# Editing a helical minibinder against LYR motif-containing protein 2

The site on LYR motif-containing protein 2 from Polyphaga posed a problem of mixed chemistry. Its helices presented aromatic and aliphatic side chains among acidic and neutral polar ones, so a binder had to cover greasy surface while accommodating groups that are costly to remove from water.

Target sequence: MMSKSPKHVYSLKHFILKGEVKNLYRQFLKTARQVPDKNYRDELKKWIQTDFRNNANTTDEYAIKMLIQNGKKSLQQLKISLNLAK

Starting minibinder, 92 residues: NNDENNFLSMQLFFLIMGLVNHLIAVEKYLSPEKVKELHKKIRKLRQKARRLAKKAKTKKERKAVLAQVKKDTAALKREIKRKVAEAKAARQ

Here is the predicted structure of the unmutated complex.
């Protein structure tokens, strides 16, 4: 079988959604750098890396869409919270 | 299977991130000692949530874990709000 099996060959839509998850991950890490406390910033970075890595193999389109929706909301709240902490 | 548990894990991540976001927004009203204590409680809650998520094997169990963590985060959020109110009252 080619490097992509039938079970691992997904729609263009699925590929685009995975790209959005990667972009969300990068934005979370970038935003988390703004956390003032170094120890907590490092802990949060590891937490983000762990949970996003565990979902790299998620195949269910609905689950990916819910991840993106919840993640964008959470990221916006983190940005707001960091601005309020100033 | 793994996808269902990974999905639950991310749901729990974002739920607990809501609590983290709240603490970040209000930590300026708290002593560094109280902030460290609250971060430790959030860490313990996250560890418990991860442990519960790993044990959940059915859809019903995963729903129960999500409900329990929602309850725990709500309770800790109320504790944070109370501590902030106490700190503000002490400042006059």
């Amino acid at each position: 079988m080619m490097s992509k099996s039938p079970k691992h060959v997904y729609s263009l839509k699925h590929f685009i959604l995975k790209g959005e998850v990667k972009n969300l991950y990068r934005q979370f890490l970038k935003t988390a750098r703004q956390v003032p406390d170094k120890n907590y910033r490092d802990e949060l970075k590891k937490w983000i890396q762990t949970d996003f890595r565990n979902n790299a193999n998620t195949t269910d389109e609905y689950a990916i869409k819910m991840l993106i929706q919840n993640g964008k909301k959470s990221l916006q709240q983190l940005k707001i919270s960091l601005n309020l902490a100033k | 299977n793994n996808d269902e548990n990974n999905f639950l894990s991310m749901q729990l991540f974002f739920l607990i991130m809501g609590l983290v976001n709240h603490l970040i927004a209000v930590e300026k009203y708290l002593s560094p000692e109280k902030v460290k204590e609250l971060h430790k409680k959030i860490r313990k809650l996250r560890q418990k949530a991860r442990r519960l998520a790993k044990k959940a094997k059915t859809k019903k169990e995963r729903k129960a874990v999500l409900a329990q963590v929602k309850k725990d985060t709500a309770a800790l959020k109320r504790e944070i709000k109370r501590k902030v109110a106490e700190a503000k009252a002490a400042r006059q």

All structures and binding outcomes described here were computational predictions, and none was measured.

In the starting model, the binder's first helix lay across the site, while its second met target Tyr40, Glu43 and Trp47. Each candidate carried a single binder edit and was compared with the reference, meaning the best design up to that point. An edit was carried forward only if its candidate became the reference.

## Asparagine 21 to serine

Binder Asn21, in the first helix, rested against target Gln77 and Leu78 and hydrogen-bonded to the backbone of Ser74, while its own backbone bonded to target Ser81. The serine candidate was a far better predicted binder and became the reference.

Serine kept the Gln77 and Ser81 interactions and gave up the others. Binder Met17 now met target Leu78 instead of Trp47, and binder Phe13 lost target Phe52. The smaller side chain may have let the helices settle together more comfortably.

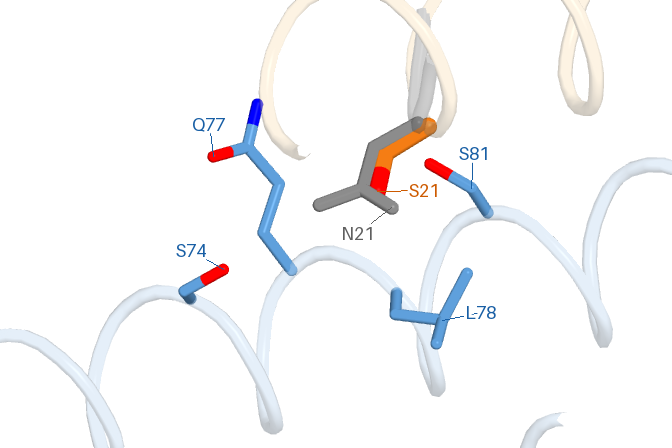
Binder asparagine 21 (gray) to serine (orange), with target Ser74, Gln77, Leu78 and Ser81 in blue. Only one of the repeated predictions is pictured each time, with dashes for its possible hydrogen bonds; the text goes by what most predictions agree on, which may be fewer bonds.

## Phenylalanine 14 to valine

The ring of binder Phe14, in the first helix, sat among target Phe28, Phe52, Leu67, Asn70, Gly71 and Ser74. With valine, the modelled interface deteriorated sharply. Of those partners only Asn70 remained, suggesting that a short, branched side chain could not fill the largely hydrophobic space the ring had occupied.

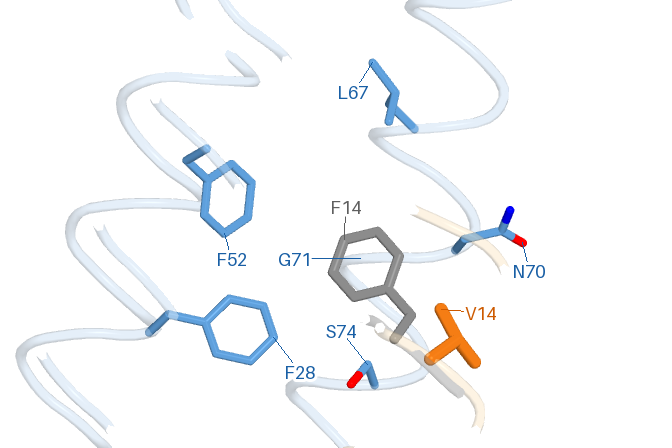
Phenylalanine 14 to valine, with target Phe28, Phe52, Leu67, Asn70, Gly71 and Ser74.

## Glutamate 27 to glutamine

Binder Glu27, in the first helix, had no consistent partner on the target. Replacing it with glutamine left predicted binding about the same. The amide only grazed target Pro36, and the negative charge appeared dispensable.

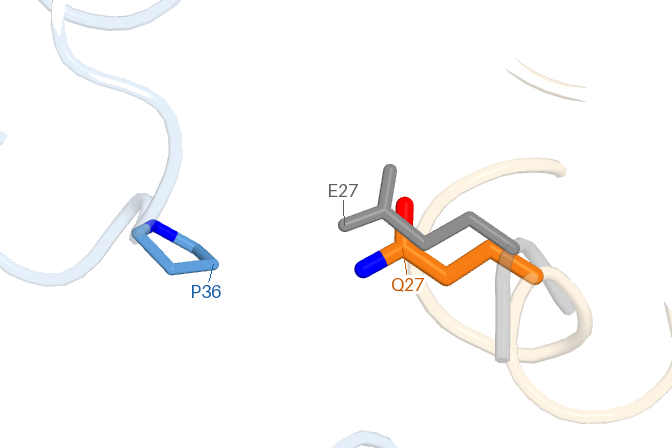
Glutamate 27 to glutamine, with target Pro36.

## Aspartate 3 to tyrosine

Near the start of the first helix, binder Asp3 hydrogen-bonded to target Thr59. The tyrosine candidate was neither a better nor a poorer predicted binder. Its ring brushed target Asn57 and Thr58, and binder Phe13 regained target Phe52. The lost hydrogen bond was probably worth little at this edge of the site, where water could compete for it.

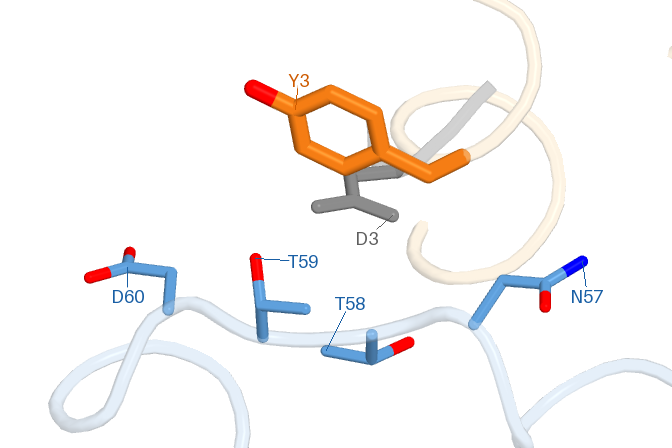
Aspartate 3 to tyrosine, with target Asn57, Thr58, Thr59 and Asp60.

## Arginine 46 to lysine

From the second helix, binder Arg46 lay against target Trp47 and formed a salt bridge with Asp51. The modelled interface held steady with lysine.

The new side chain still met Trp47 but paired with target Glu43. Nearby packing rearranged, with binder Met17 leaving target Leu78 and joining binder Val20 against Trp47. Either long, positive side chain seemed able to cover the ring and reach an acid.

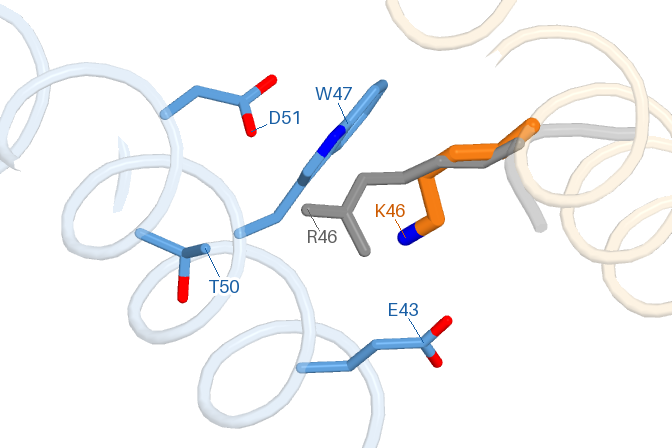
Arginine 46 to lysine, with target Glu43, Trp47, Thr50 and Asp51.

## Arginine 46 to valine

The same binder arginine, with its contacts to target Trp47 and Asp51, was next changed to valine. This candidate was a far poorer predicted binder. Valine touched Trp47 but could form no salt bridge. Taken with the lysine result, this implied that the position needed positive charge, reach or both.

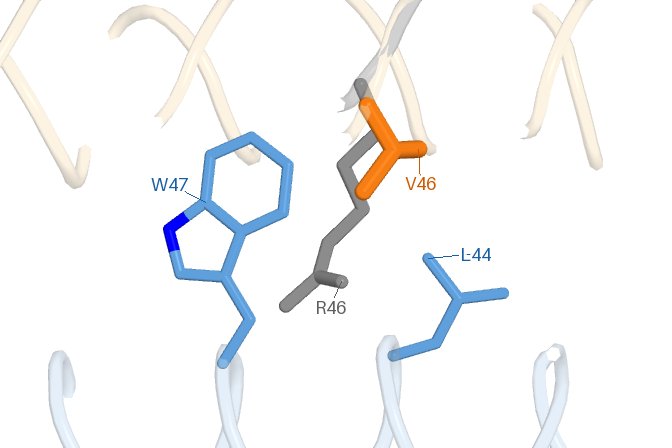
Arginine 46 to valine, with the old binder laid onto the new pose beside target Leu44 and Trp47.

## Asparagine 6 to isoleucine

Binder Asn6, in the first helix, leaned on target Asn54 and hydrogen-bonded to that residue's backbone, while its own backbone bonded to target Asn55. Isoleucine made little difference to predicted binding.

It contacted both target asparagines without those bonds, and binder Asp3 gained contact with target Thr58 and a hydrogen bond to the Thr59 backbone. These gains may have offset the losses.

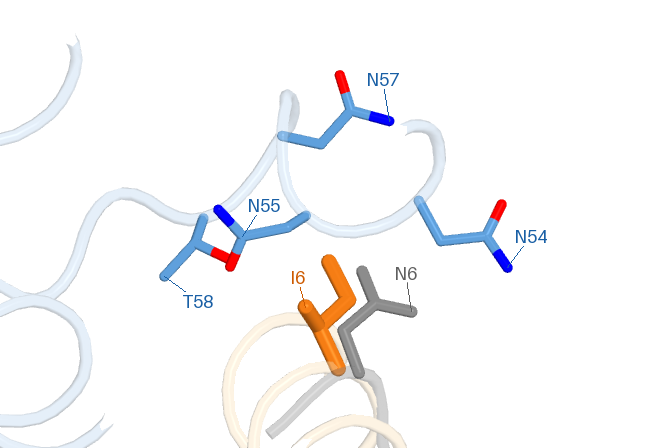
Asparagine 6 to isoleucine, with target Asn54, Asn55, Asn57 and Thr58.

## Isoleucine 42 to tyrosine

Binder Ile42, in the second helix, sat against target Trp47. When it became tyrosine, the modelled interface deteriorated greatly. The binder could not be placed reliably, so no new contacts could be assigned. One possibility was that the larger ring did not fit beside the tryptophan.

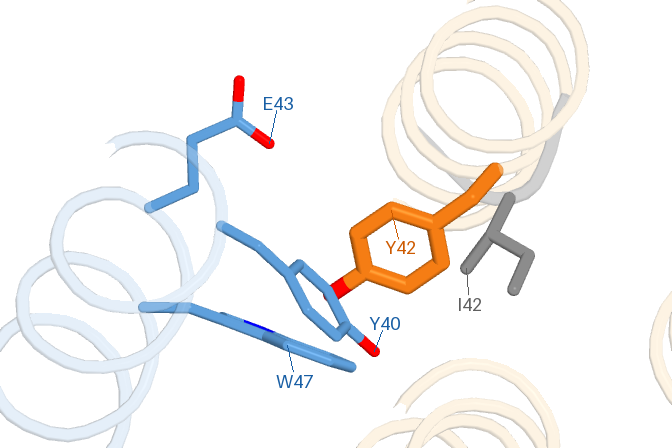
Isoleucine 42 to tyrosine, with target Tyr40, Glu43 and Trp47.

## Lysine 28 to tyrosine

Late in the first helix, binder Lys28 hydrogen-bonded to the backbone of target Leu84. Tyrosine gave a poorer predicted binder. It found no lasting contact, although binder His39 gained a hydrogen bond to target Tyr40. A flexible amine probably suited the exposed carbonyls at the end of the target helix better than a rigid phenol did.

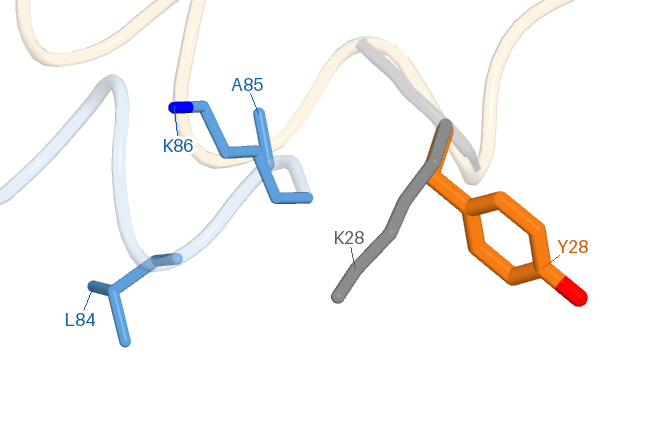
Lysine 28 to tyrosine, with target Leu84, Ala85 and Lys86.

## Phenylalanine 13 to lysine

Binder Phe13, in the first helix, nestled against target Trp47, Ile48 and Asp51. The lysine candidate was a much poorer predicted binder, and its position on the target was uncertain. Despite the nearby aspartate, burying a charge beside Trp47 and Ile48 was probably costly.

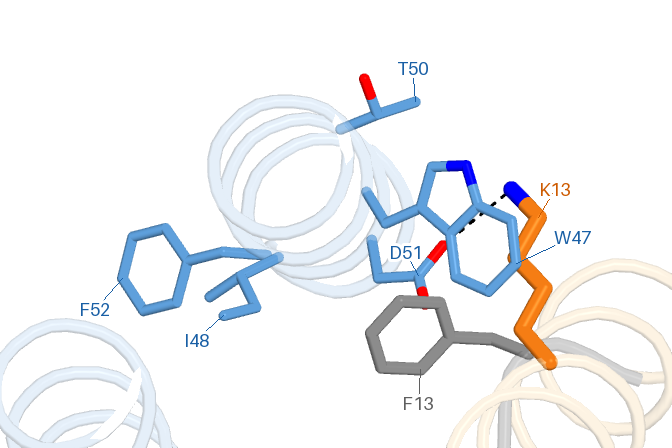
Phenylalanine 13 to lysine, with target Trp47, Ile48, Thr50, Asp51 and Phe52.

## Histidine 22 to phenylalanine

Binder His22, in the first helix, made only glancing contact with target Ser81. With phenylalanine, the modelled interface was essentially unchanged. The new ring also skimmed Ser81, so its added hydrophobicity apparently had little target surface to act on.

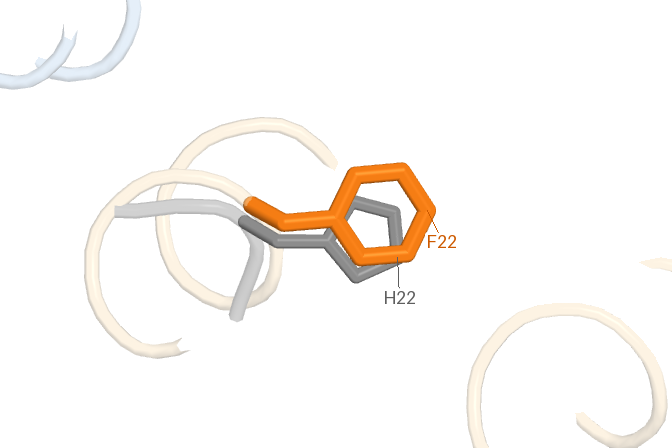
Histidine 22 to phenylalanine, with no target residue near enough to be drawn.

## Glutamate 27 to valine

Binder Glu27, which lacked a regular target contact, was this time changed to valine. The result was a poorer predicted binder.

Valine also stayed clear of the target, and binder Phe13 picked up target Phe52, so the contacts did not explain the decline. Because glutamine had been tolerated, valine's lower helix propensity or lack of polarity was a likelier cause than the lost charge.

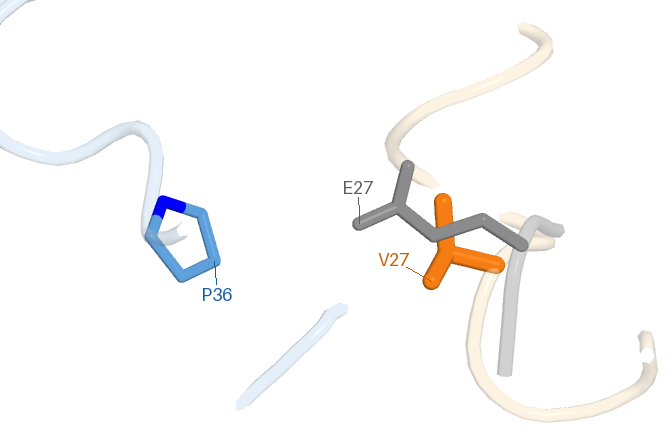
Glutamate 27 to valine, with target Pro36.

## Phenylalanine 13 to arginine

Arginine replaced the binder ring that lay against target Trp47, Ile48 and Asp51. The modelled interface deteriorated severely, leaving no trustworthy arrangement of the complex. As with lysine, a charged group seemed ill suited to this mostly nonpolar patch, even one flat enough to stack on an aromatic ring.

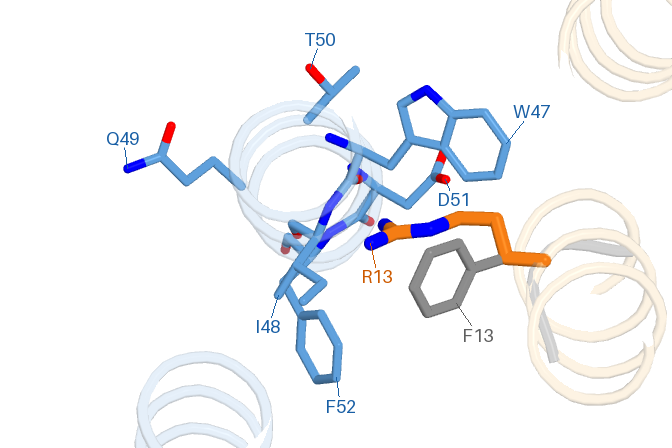
Phenylalanine 13 to arginine, with the variant laid onto the earlier design's pose beside target Trp47 through Phe52.

## Phenylalanine 13 to isoleucine

Another candidate put isoleucine in place of binder Phe13, beside target Trp47, Ile48 and Asp51. It was a poorer predicted binder, though by less than the charged variants.

Isoleucine kept those partners and added target Phe28 and Phe52, but the binder shifted. Binder Met10 lost target Asp51 and Leu67, and nearby hydrogen bonds rearranged. Hydrophobicity appeared to preserve part of the fit, while the ring's shape may have been needed to keep neighbouring contacts aligned.

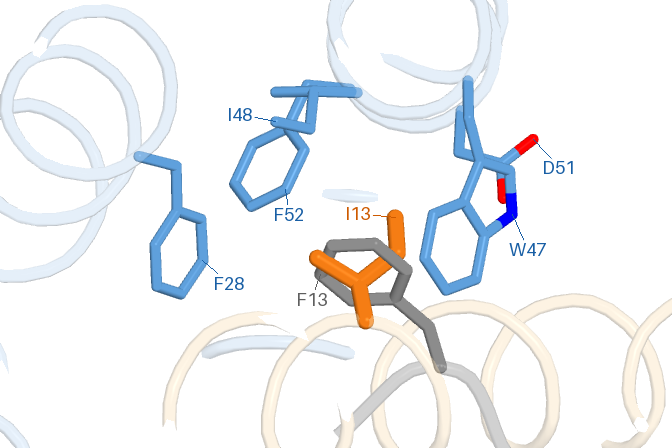
Phenylalanine 13 to isoleucine, with target Phe28, Trp47, Ile48, Asp51 and Phe52.

## Isoleucine 24 to methionine

Binder Ile24, in the first helix, contacted target Ser81 and Leu82. The modelled interface deteriorated with methionine, which kept Leu82 and reached target Val35 but lost Ser81. A compact, branched side chain may have fitted more snugly, with less flexibility to give up on binding.

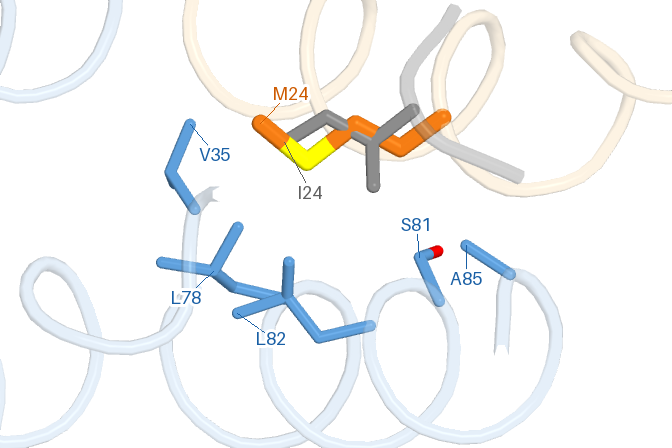
Isoleucine 24 to methionine, with target Val35, Leu78, Ser81, Leu82 and Ala85.

## Histidine 39 to glutamine

In the second helix, binder His39 rested on target Tyr40. Glutamine gave a better predicted binder, and this candidate, which also carried Ser21, became the reference.

Gln39 met the same tyrosine, so the contacts did not account for the gain. A flexible amide may have fitted the ring more easily, or glutamine may have favored the helix.

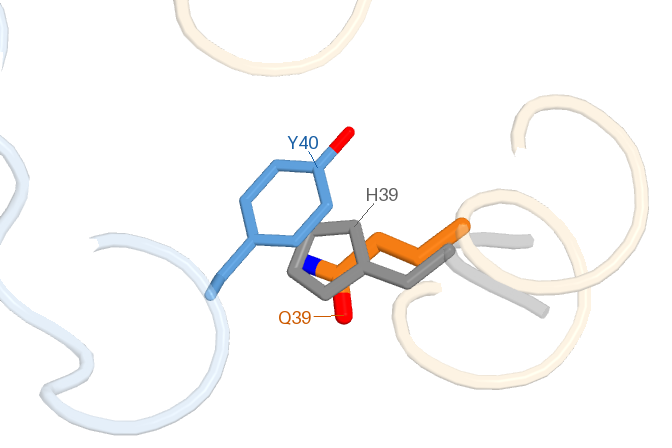
Histidine 39 to glutamine, with target Tyr40.

## Asparagine 5 to glutamine

Binder Asn5, early in the first helix, made no persistent target contact. The glutamine candidate roughly matched the new reference in predicted binding. Gln5 likewise found no partner. Binder Asn6, Phe14 and Met17 lost packing against target Asn54, Phe52 and Leu78, respectively, apparently at little cost.

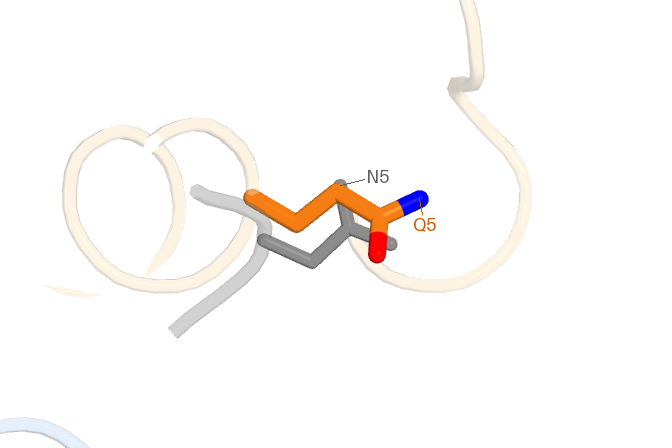
Asparagine 5 to glutamine, with no target residue near enough to be drawn.

## Valine 20 to alanine

Binder Val20, in the first helix, touched target Tyr40 and Leu44. With alanine, the modelled interface neither improved nor deteriorated appreciably.

Ala20 kept only Tyr40. Among other adjustments, binder Ile24 left target Ser81 and gained Val35 and Tyr40, which may have compensated for the smaller side chain.

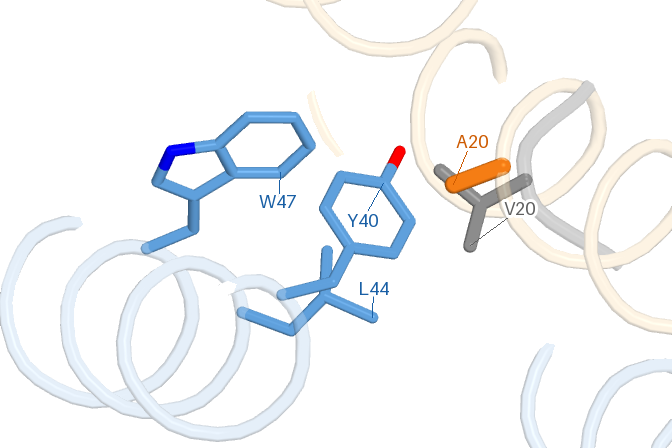
Valine 20 to alanine, with target Tyr40, Leu44 and Trp47.

## The resulting design

The best design combined asparagine 21 to serine with histidine 39 to glutamine. It was a far better predicted binder than the starting design, and its interface was modelled with confidence.

Final sequence: NNDENNFLSMQLFFLIMGLVSHLIAVEKYLSPEKVKELQKKIRKLRQKARRLAKKAKTKKERKAVLAQVKKDTAALKREIKRKVAEAKAARQ

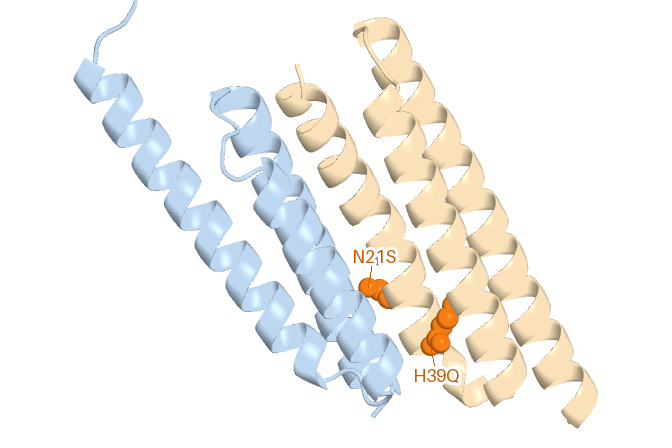
The whole final complex, with the target pale blue, the binder pale orange and the edited side chains, Ser21 and Gln39, as orange spheres.

## What the predictions favored

The predictions favored an aromatic centre on the binder's first helix, with Phe13 against target Trp47 and Ile48, and Phe14 among target Phe28, Phe52 and Leu67. Binder Phe7, Met10 and Met17 extended this hydrophobic face but were never edited. Farther along, the models preferred a small serine at binder position 21, a branched isoleucine at 24 and a lysine at 28 that could reach the target backbone.

On the second helix, they favored glutamine at 39 against target Tyr40, isoleucine at 42 against target Trp47, and arginine or lysine at 46. Binder Arg43 and Arg50, also unedited, added salt bridges to target Glu43 and Asp51, respectively.

Binder positions 3, 5, 6, 20 and 22 each tolerated the one replacement tried. The changes to avoid, according to the predictions, were positive charge at 13, smaller aliphatic residues at 13 or 14, methionine at 24, valine at 27, tyrosine at 28 or 42, and a short, uncharged side chain at 46.